# Reshaping a minibinder against cytochrome c oxidase subunit 5A

A tyrosine, set in a helix among hydrophobic residues and glutamates, is the landmark of this site on mouse mitochondrial cytochrome c oxidase subunit 5A. Facing it is a helical minibinder of 91 residues. All structures and outcomes here are computed, and none comes from an experiment.

Target sequence: SHGSHETDEEFDARWVTYFNKPDIDAWELRKGMNTLVGYDLVPEPKIIDAALRACRRLNDFASAVRILEVVKDKAGPHKEIYPYVIQELRPTLNELGISTPEELGLDKV

Starting binder: LRYARMRSELRRHLENVEEAAKKTTSQALLEYIKRHLKRMLSEFYDYYRENGDFRRASVVAAFYEEVIEVRSWKELVSLRRRLRAELFLNQ

Predicted complex (target, then binder):
């Protein structure tokens, strides 16, 4: 659970709004991600989408890769979730020019 | 723009659900997908209400309630099929 009297839908919408702030700065991005990591859940794909777009606006691709690593870590023993999330985000990743951590390793070979 | 994007995203999500159903029976993934689907249906509900389309708003609200009751991949796939038909095939 992520808060008294807040539904999952309200939680997700609040975080999407947070990251979609047009003039979000680097401190706000990092603070939002650190706070979100503290919840015991894999973030909803729309939240991740908003966070990745914020990274793009700030030209902070290291943070974008880190966000994907966080998603992978938060899945814990449920290894099937991360690949599904990547599949859901593929159009966003392509649009924003973001490589996954796995693709970056392949690019180094 | 907004509506076309919402429809494209939901259509693609429903295709991803069908693909996932062929690969897994994971309850954790099922619950993750249900949350995502509820989020998307809420967006359609808000859109339809904002535009005065209360009939379609009521239809998606009914689907939203059905998603809550889904307990298996079979039920999710069945719901996916009916939702796809309602929003993309039956205008």
């Amino acid at each position: 659970s992520h808060g008294s009297h807040e539904t999952d839908e309200e939680f997700d919408a609040r975080w999407v709004t947070y990251f979609n702030k047009p003039d979000i700065d680097a401190w706000e991005l990092r603070k939002g991600m650190n706070t979100l990591v503290g919840y015991d859940l894999v973030p909803e794909p729309k939240i991740i989408d908003a966070a990745l777009r914020a990274c793009r606006r700030l030209n902070d691709f290291a943070s974008a890769v880190r966000i994907l690593e966080v998603v992978k870590d938060k899945a814990g023993p449920h290894k099937e979730i991360y690949p599904y999330v990547i599949q859901e985000l593929r159009p966003t990743l392509n649009e924003l020019g973001i490589s996954t951590p796995e693709e970056l390793g392949l690019d180094k070979v | 723009l907004r509506y076309a994007r919402m429809r494209s995203e939901l259509r693609r999500h429903l295709e991803n659900v069908e693909e996932a159903a062929k690969k897994t029976t994971s309850q954790a993934l099922l619950e993750y997908i249900k949350r995502h689907l509820k989020r998307m249906l809420s967006e359609f509900y808000d859109y339809y209400r904002e535009n005065g389309d209360f009939r379609r708003a009521s239809v998606v609200a009914a689907f939203y309630e059905e998603v809550i009751e889904v307990r298996s991949w079979k039920e999710l796939v069945s719901l996916r099929r009916r939702l796809r038909a309602e929003l993309f095939l039956n205008q």

That tyrosine is target Y84. Binder helix 1 meets it and the nearby Q87 and E88. Binder helix 2 runs past it toward the target's V42–P45 stretch and an acidic patch of D8, E9 and D12, which helix 3 also touches.

Each trial edits the reference, meaning the best binder so far, and is compared with it.

## Trial 1: H13→Y/A28→W/H36→R

The predicted grip of the H13→Y/A28→W/H36→R variant on the target loosens sharply. In the reference, binder H13 hydrogen-bonds to target Y84 and E88, binder A28 rests against target H78, and binder H36 hydrogen-bonds to target E44 and E88. The variant cannot be placed reliably. All three replacements are larger, so crowding is plausible, but no single edit can be blamed. The reference stays.

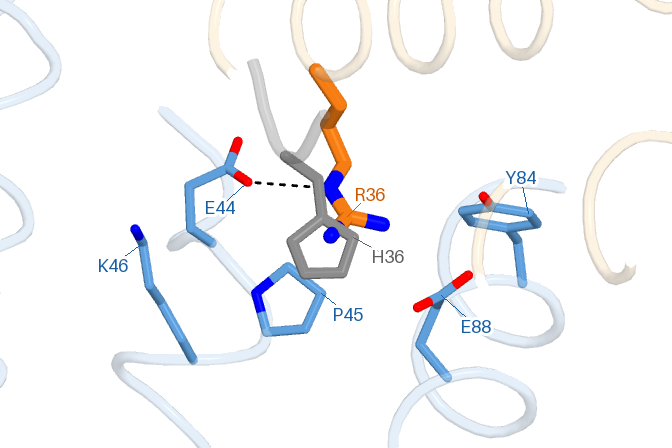
Binder H36→R, with the old side chain gray, the new one orange, and target E44, P45, K46, Y84 and E88 blue. These views use one predicted model apiece and draw its polar contacts as dashes; a bond that most other predictions lack is treated as absent in the text.

## Trial 2: L29→Y

With L29→Y installed, the design is expected to be a far inferior binder. Binder L29, on helix 2, nestles against target E80, I81 and Y84. Tyrosine leaves no trustworthy bound structure, perhaps because its long, rigid ring does not fit where leucine does. Leucine is kept.

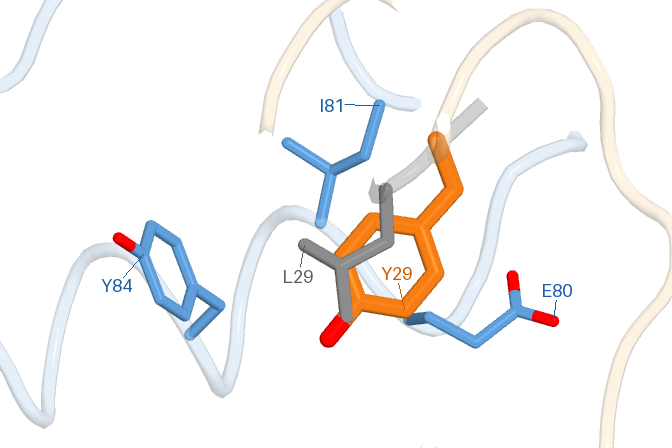
Binder L29→Y beside target E80, I81 and Y84.

## Trial 3: Y32→T

Consider Y32→T, which worsens modelled binding. Binder Y32, on helix 2, spans target V42, P43, P45, I81, Y84 and V85 and hydrogen-bonds to the P43 backbone. The variant's position is uncertain, but threonine is probably too short and polar to cover this largely hydrophobic surface. The edit is dropped.

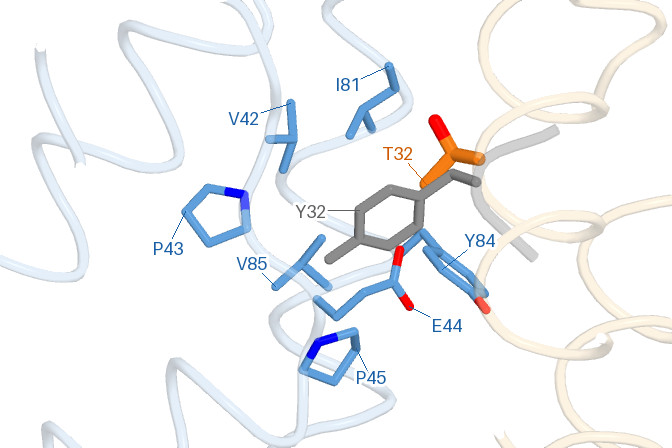
Binder Y32→T among target V42–P45, I81, Y84 and V85.

## Trial 4: S26→A

Introduce S26→A and you get no real shift in predicted binding. This binder loop residue loses its hydrogen bond to target E80 but stays in contact. Elsewhere, hydrogen bonds to target Q87 are lost, and binder R35 trades a salt bridge with target D8 for a hydrogen bond to target H2. The serine hydroxyl seems dispensable, though the reference retains it.

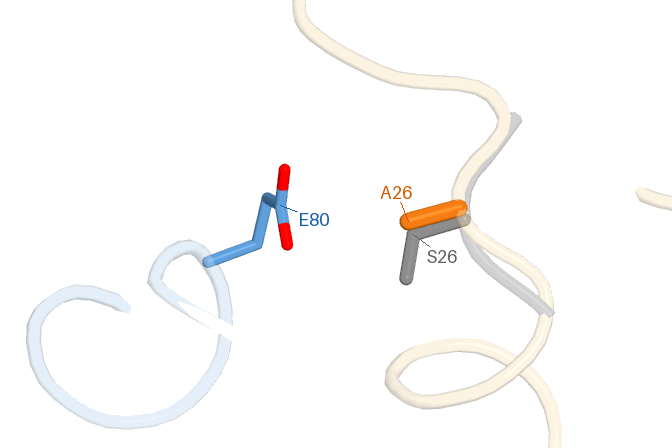
Binder S26→A next to target E80.

## Trial 5: L29→F

The computed effect of L29→F on binding is severely detrimental. Leucine's fit against target E80, I81 and Y84 again gives way to an unreliable placement. Because phenylalanine lacks tyrosine's hydroxyl, the aromatic ring itself is the likelier problem in both variants. Leucine stays.

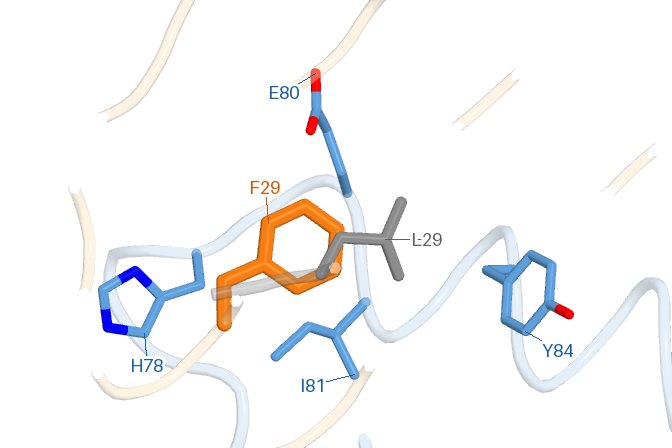
Binder L29→F with target H78, E80, I81 and Y84.

## Trial 6: R39→E

The modelled grip of the R39→E variant neither tightens nor loosens appreciably. Binder R39, on helix 2, only grazes the target. Glutamate forms a salt bridge with target K46 but sits near the like charge of target D12, while binder E9 loses its own bridge to K46. Gains and losses may cancel, and the edit is not kept.

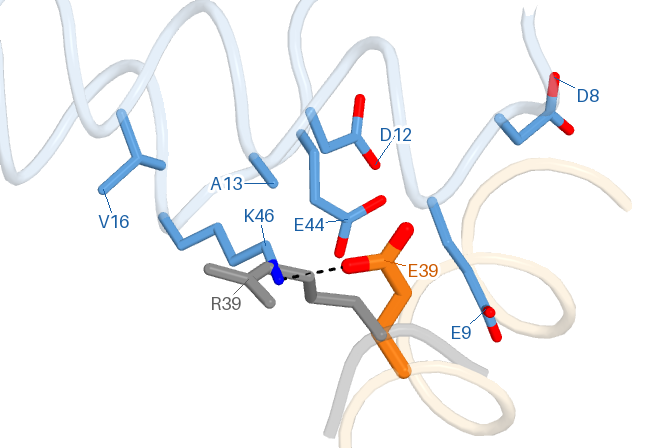
Binder R39→E with target residues including D12, E44 and K46.

## Trial 7: E43→K

With E43→K in place, the prediction is for an inferior binder. Binder E43, on helix 2, lies just within reach of target K46. Lysine could turn a loose attraction into repulsion, although there is no dependable structure of the variant to confirm this. Glutamate remains.

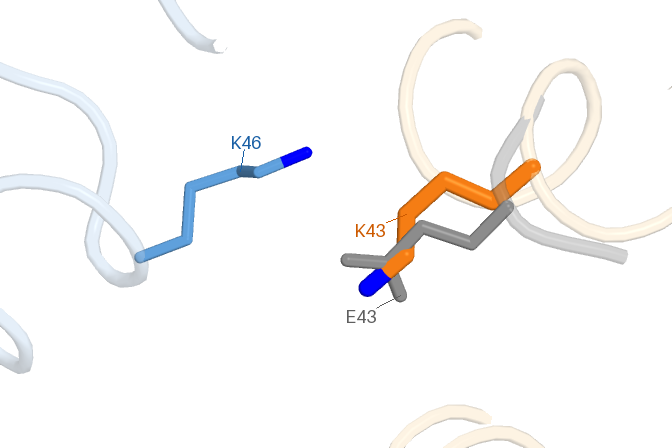
Binder E43→K with target K46.

## Trial 8: H36→S

Consider H36→S, which improves predicted binding. On binder helix 2, histidine hydrogen-bonds to target E44 and E88 and leans on P45. Serine keeps only the link to E44, and binder Y32 and R35 now settle against that glutamate too. A smaller side chain may let the helix seat more comfortably. This variant becomes the reference.

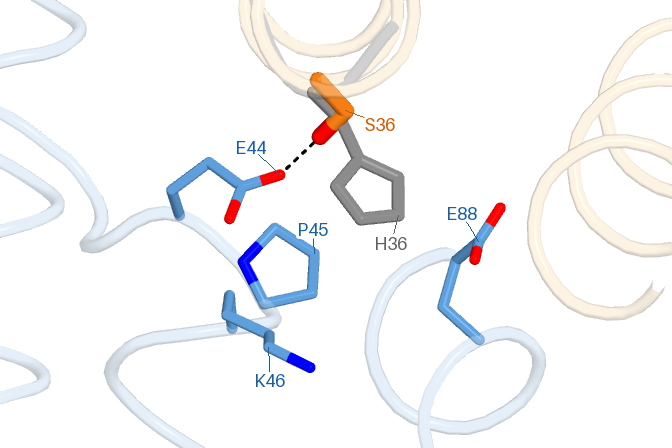
Binder H36→S facing target E44, P45, K46 and E88.

## Trial 9: T25→D/K38→R

Introduce T25→D/K38→R and the result is an improvement in computed binding. Binder loop position 25 makes no lasting target contact in either form. On helix 2, K38 merely skims target D8 and E9, whereas arginine forms salt bridges with both. Its broad guanidinium group suits neighboring carboxylates, a plausible explanation, though neither edit is tested alone. Both are carried forward.

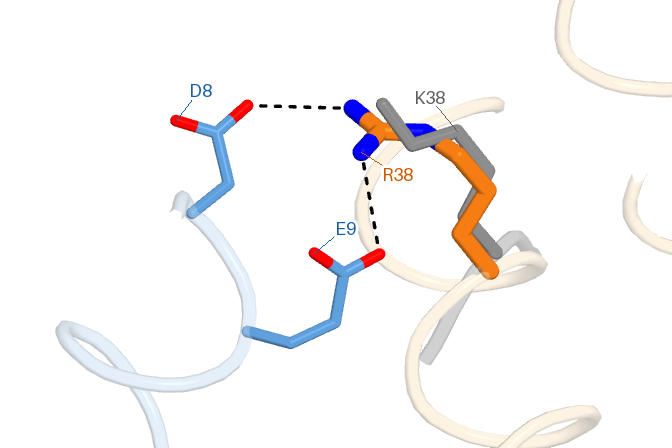
Binder K38→R beside target D8 and E9.

## Trial 10: H13→I/E19→A/Y64→F

The predicted effect of H13→I/E19→A/Y64→F on binding is detrimental. Isoleucine cannot make binder H13's hydrogen bonds to target Y84 and E88, and binder A20 also loses touch with Y84. Binder position 19 stays marginal to target Q87, while F64 still contacts target E9 but without a hydrogen bond. The loss around Y84 is a reasonable suspect, though unproven. The reference is unchanged.

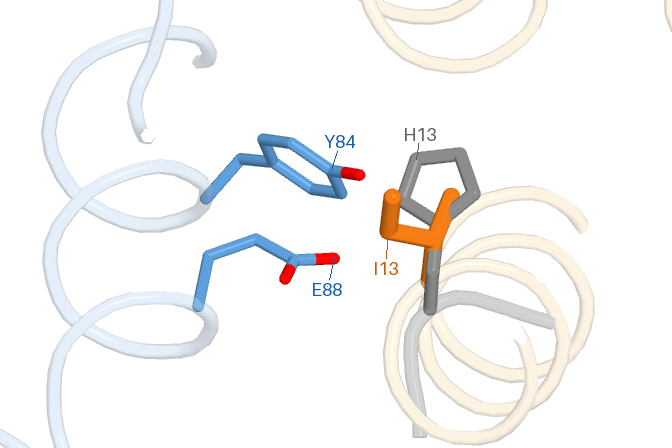
Binder H13→I with target Y84 and E88.

## Trial 11: Y32→L

The Y32→L variant is expected to grip the target about as firmly as the reference. Leucine only brushes the surface that tyrosine covers, while binder R35 and R38 gain contact with target acidic residues and binder S36 and Y64 lose some. Leucine may retain enough hydrophobic bulk where threonine does not, although those trials use different references. Tyrosine stays.

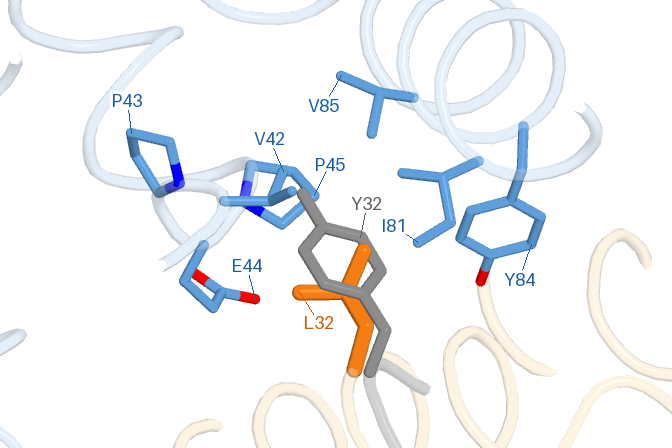
Binder Y32→L among target V42–P45, I81, Y84 and V85.

## Trial 12: E19→A/R49→I/Y64→F

With E19→A/R49→I/Y64→F installed, the design is predicted to be a superior binder. Binder position 19 remains at the fringe of target Q87, and position 49, on helix 2, has no stable target contact. On helix 3, F64 gives up tyrosine's hydrogen bond but still rests against target E9. These contacts do not explain the gain.

Trial 10 shares two of these edits, which strengthens the suspicion of H13→I there, although R49→I could also account for the difference. All three edits enter the reference.

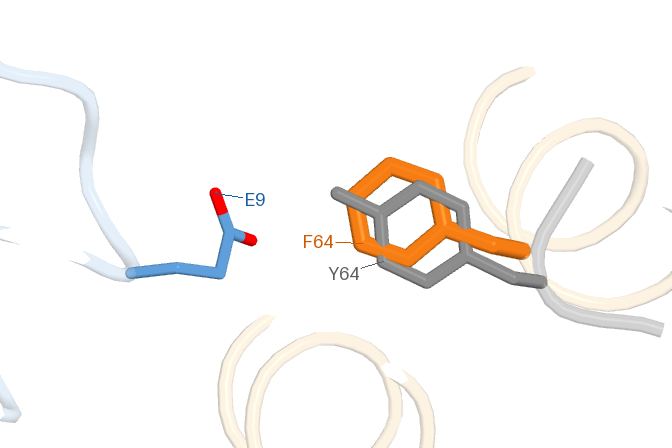
Binder Y64→F next to target E9.

## Trial 13: L29→Y/R35→D/F64→N

Consider L29→Y/R35→D/F64→N, which greatly worsens modelled binding. No credible bound arrangement emerges. Binder R35 forms salt bridges with target D8 and D12, which aspartate would be expected to repel, and asparagine removes the ring lying against target E9. Yet L29→Y is very damaging alone in trial 2, so the cost of the other edits is unknown. None is kept.

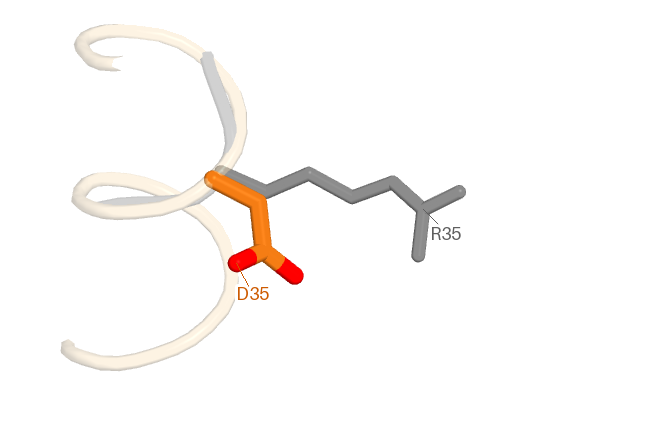
Binder R35→D, with the old binder laid onto the new pose and no target residue near enough to draw.

## Trial 14: R12→Y

Introduce R12→Y and what you get is stronger predicted binding. On binder helix 1, arginine hydrogen-bonds to the backbone of target Q87 and touches P91. Tyrosine preserves both interactions and also lies against target E88. Its flat ring probably covers this surface better than a flexible chain does. The edit is kept.

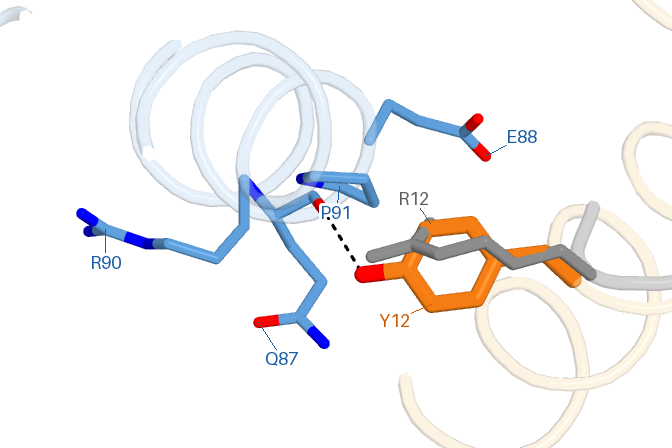
Binder R12→Y with target Q87, E88, R90 and P91.

## The resulting design

The best design overall carries R12→Y/E19→A/T25→D/H36→S/K38→R/R49→I/Y64→F. It is predicted to bind far better than the start, and its interface is modelled with confidence.

Final binder: LRYARMRSELRYHLENVEAAAKKTDSQALLEYIKRSLRRMLSEFYDYYIENGDFRRASVVAAFFEEVIEVRSWKELVSLRRRLRAELFLNQ

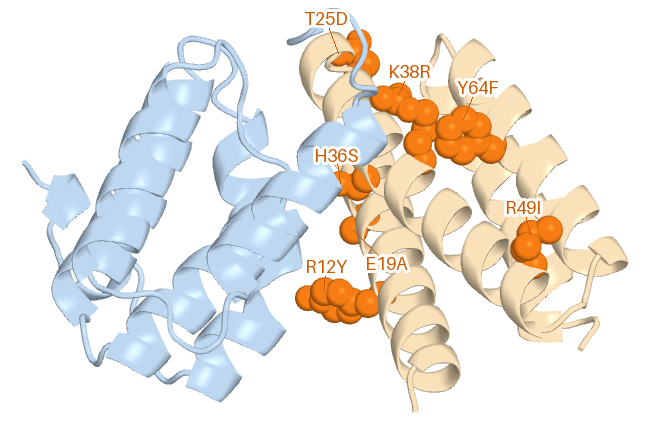
The whole final complex, with the target pale blue, the binder pale orange and side chains that differ from the start as orange spheres.

## What this target wants from a binder

The predictions favor a hydrophobic center on binder helix 2, facing target I81 and Y84: leucine at 29, and tyrosine or leucine at 32. Beside it, they prefer a small hydrogen-bonding serine at 36 against target E44. On helix 1, they favor tyrosine at 12 over target P91 and, less certainly, histidine at 13 bonding to target Y84 and E88. Binder N16 also bonds to this target helix but is untested.

Arginines at binder 35 and 38 complement the target's acidic patch, with phenylalanine at 64 alongside, though this evidence comes from combined edits. The predictions argue against phenylalanine or tyrosine at binder 29, a short polar residue such as threonine at 32, and lysine at 43 near target K46.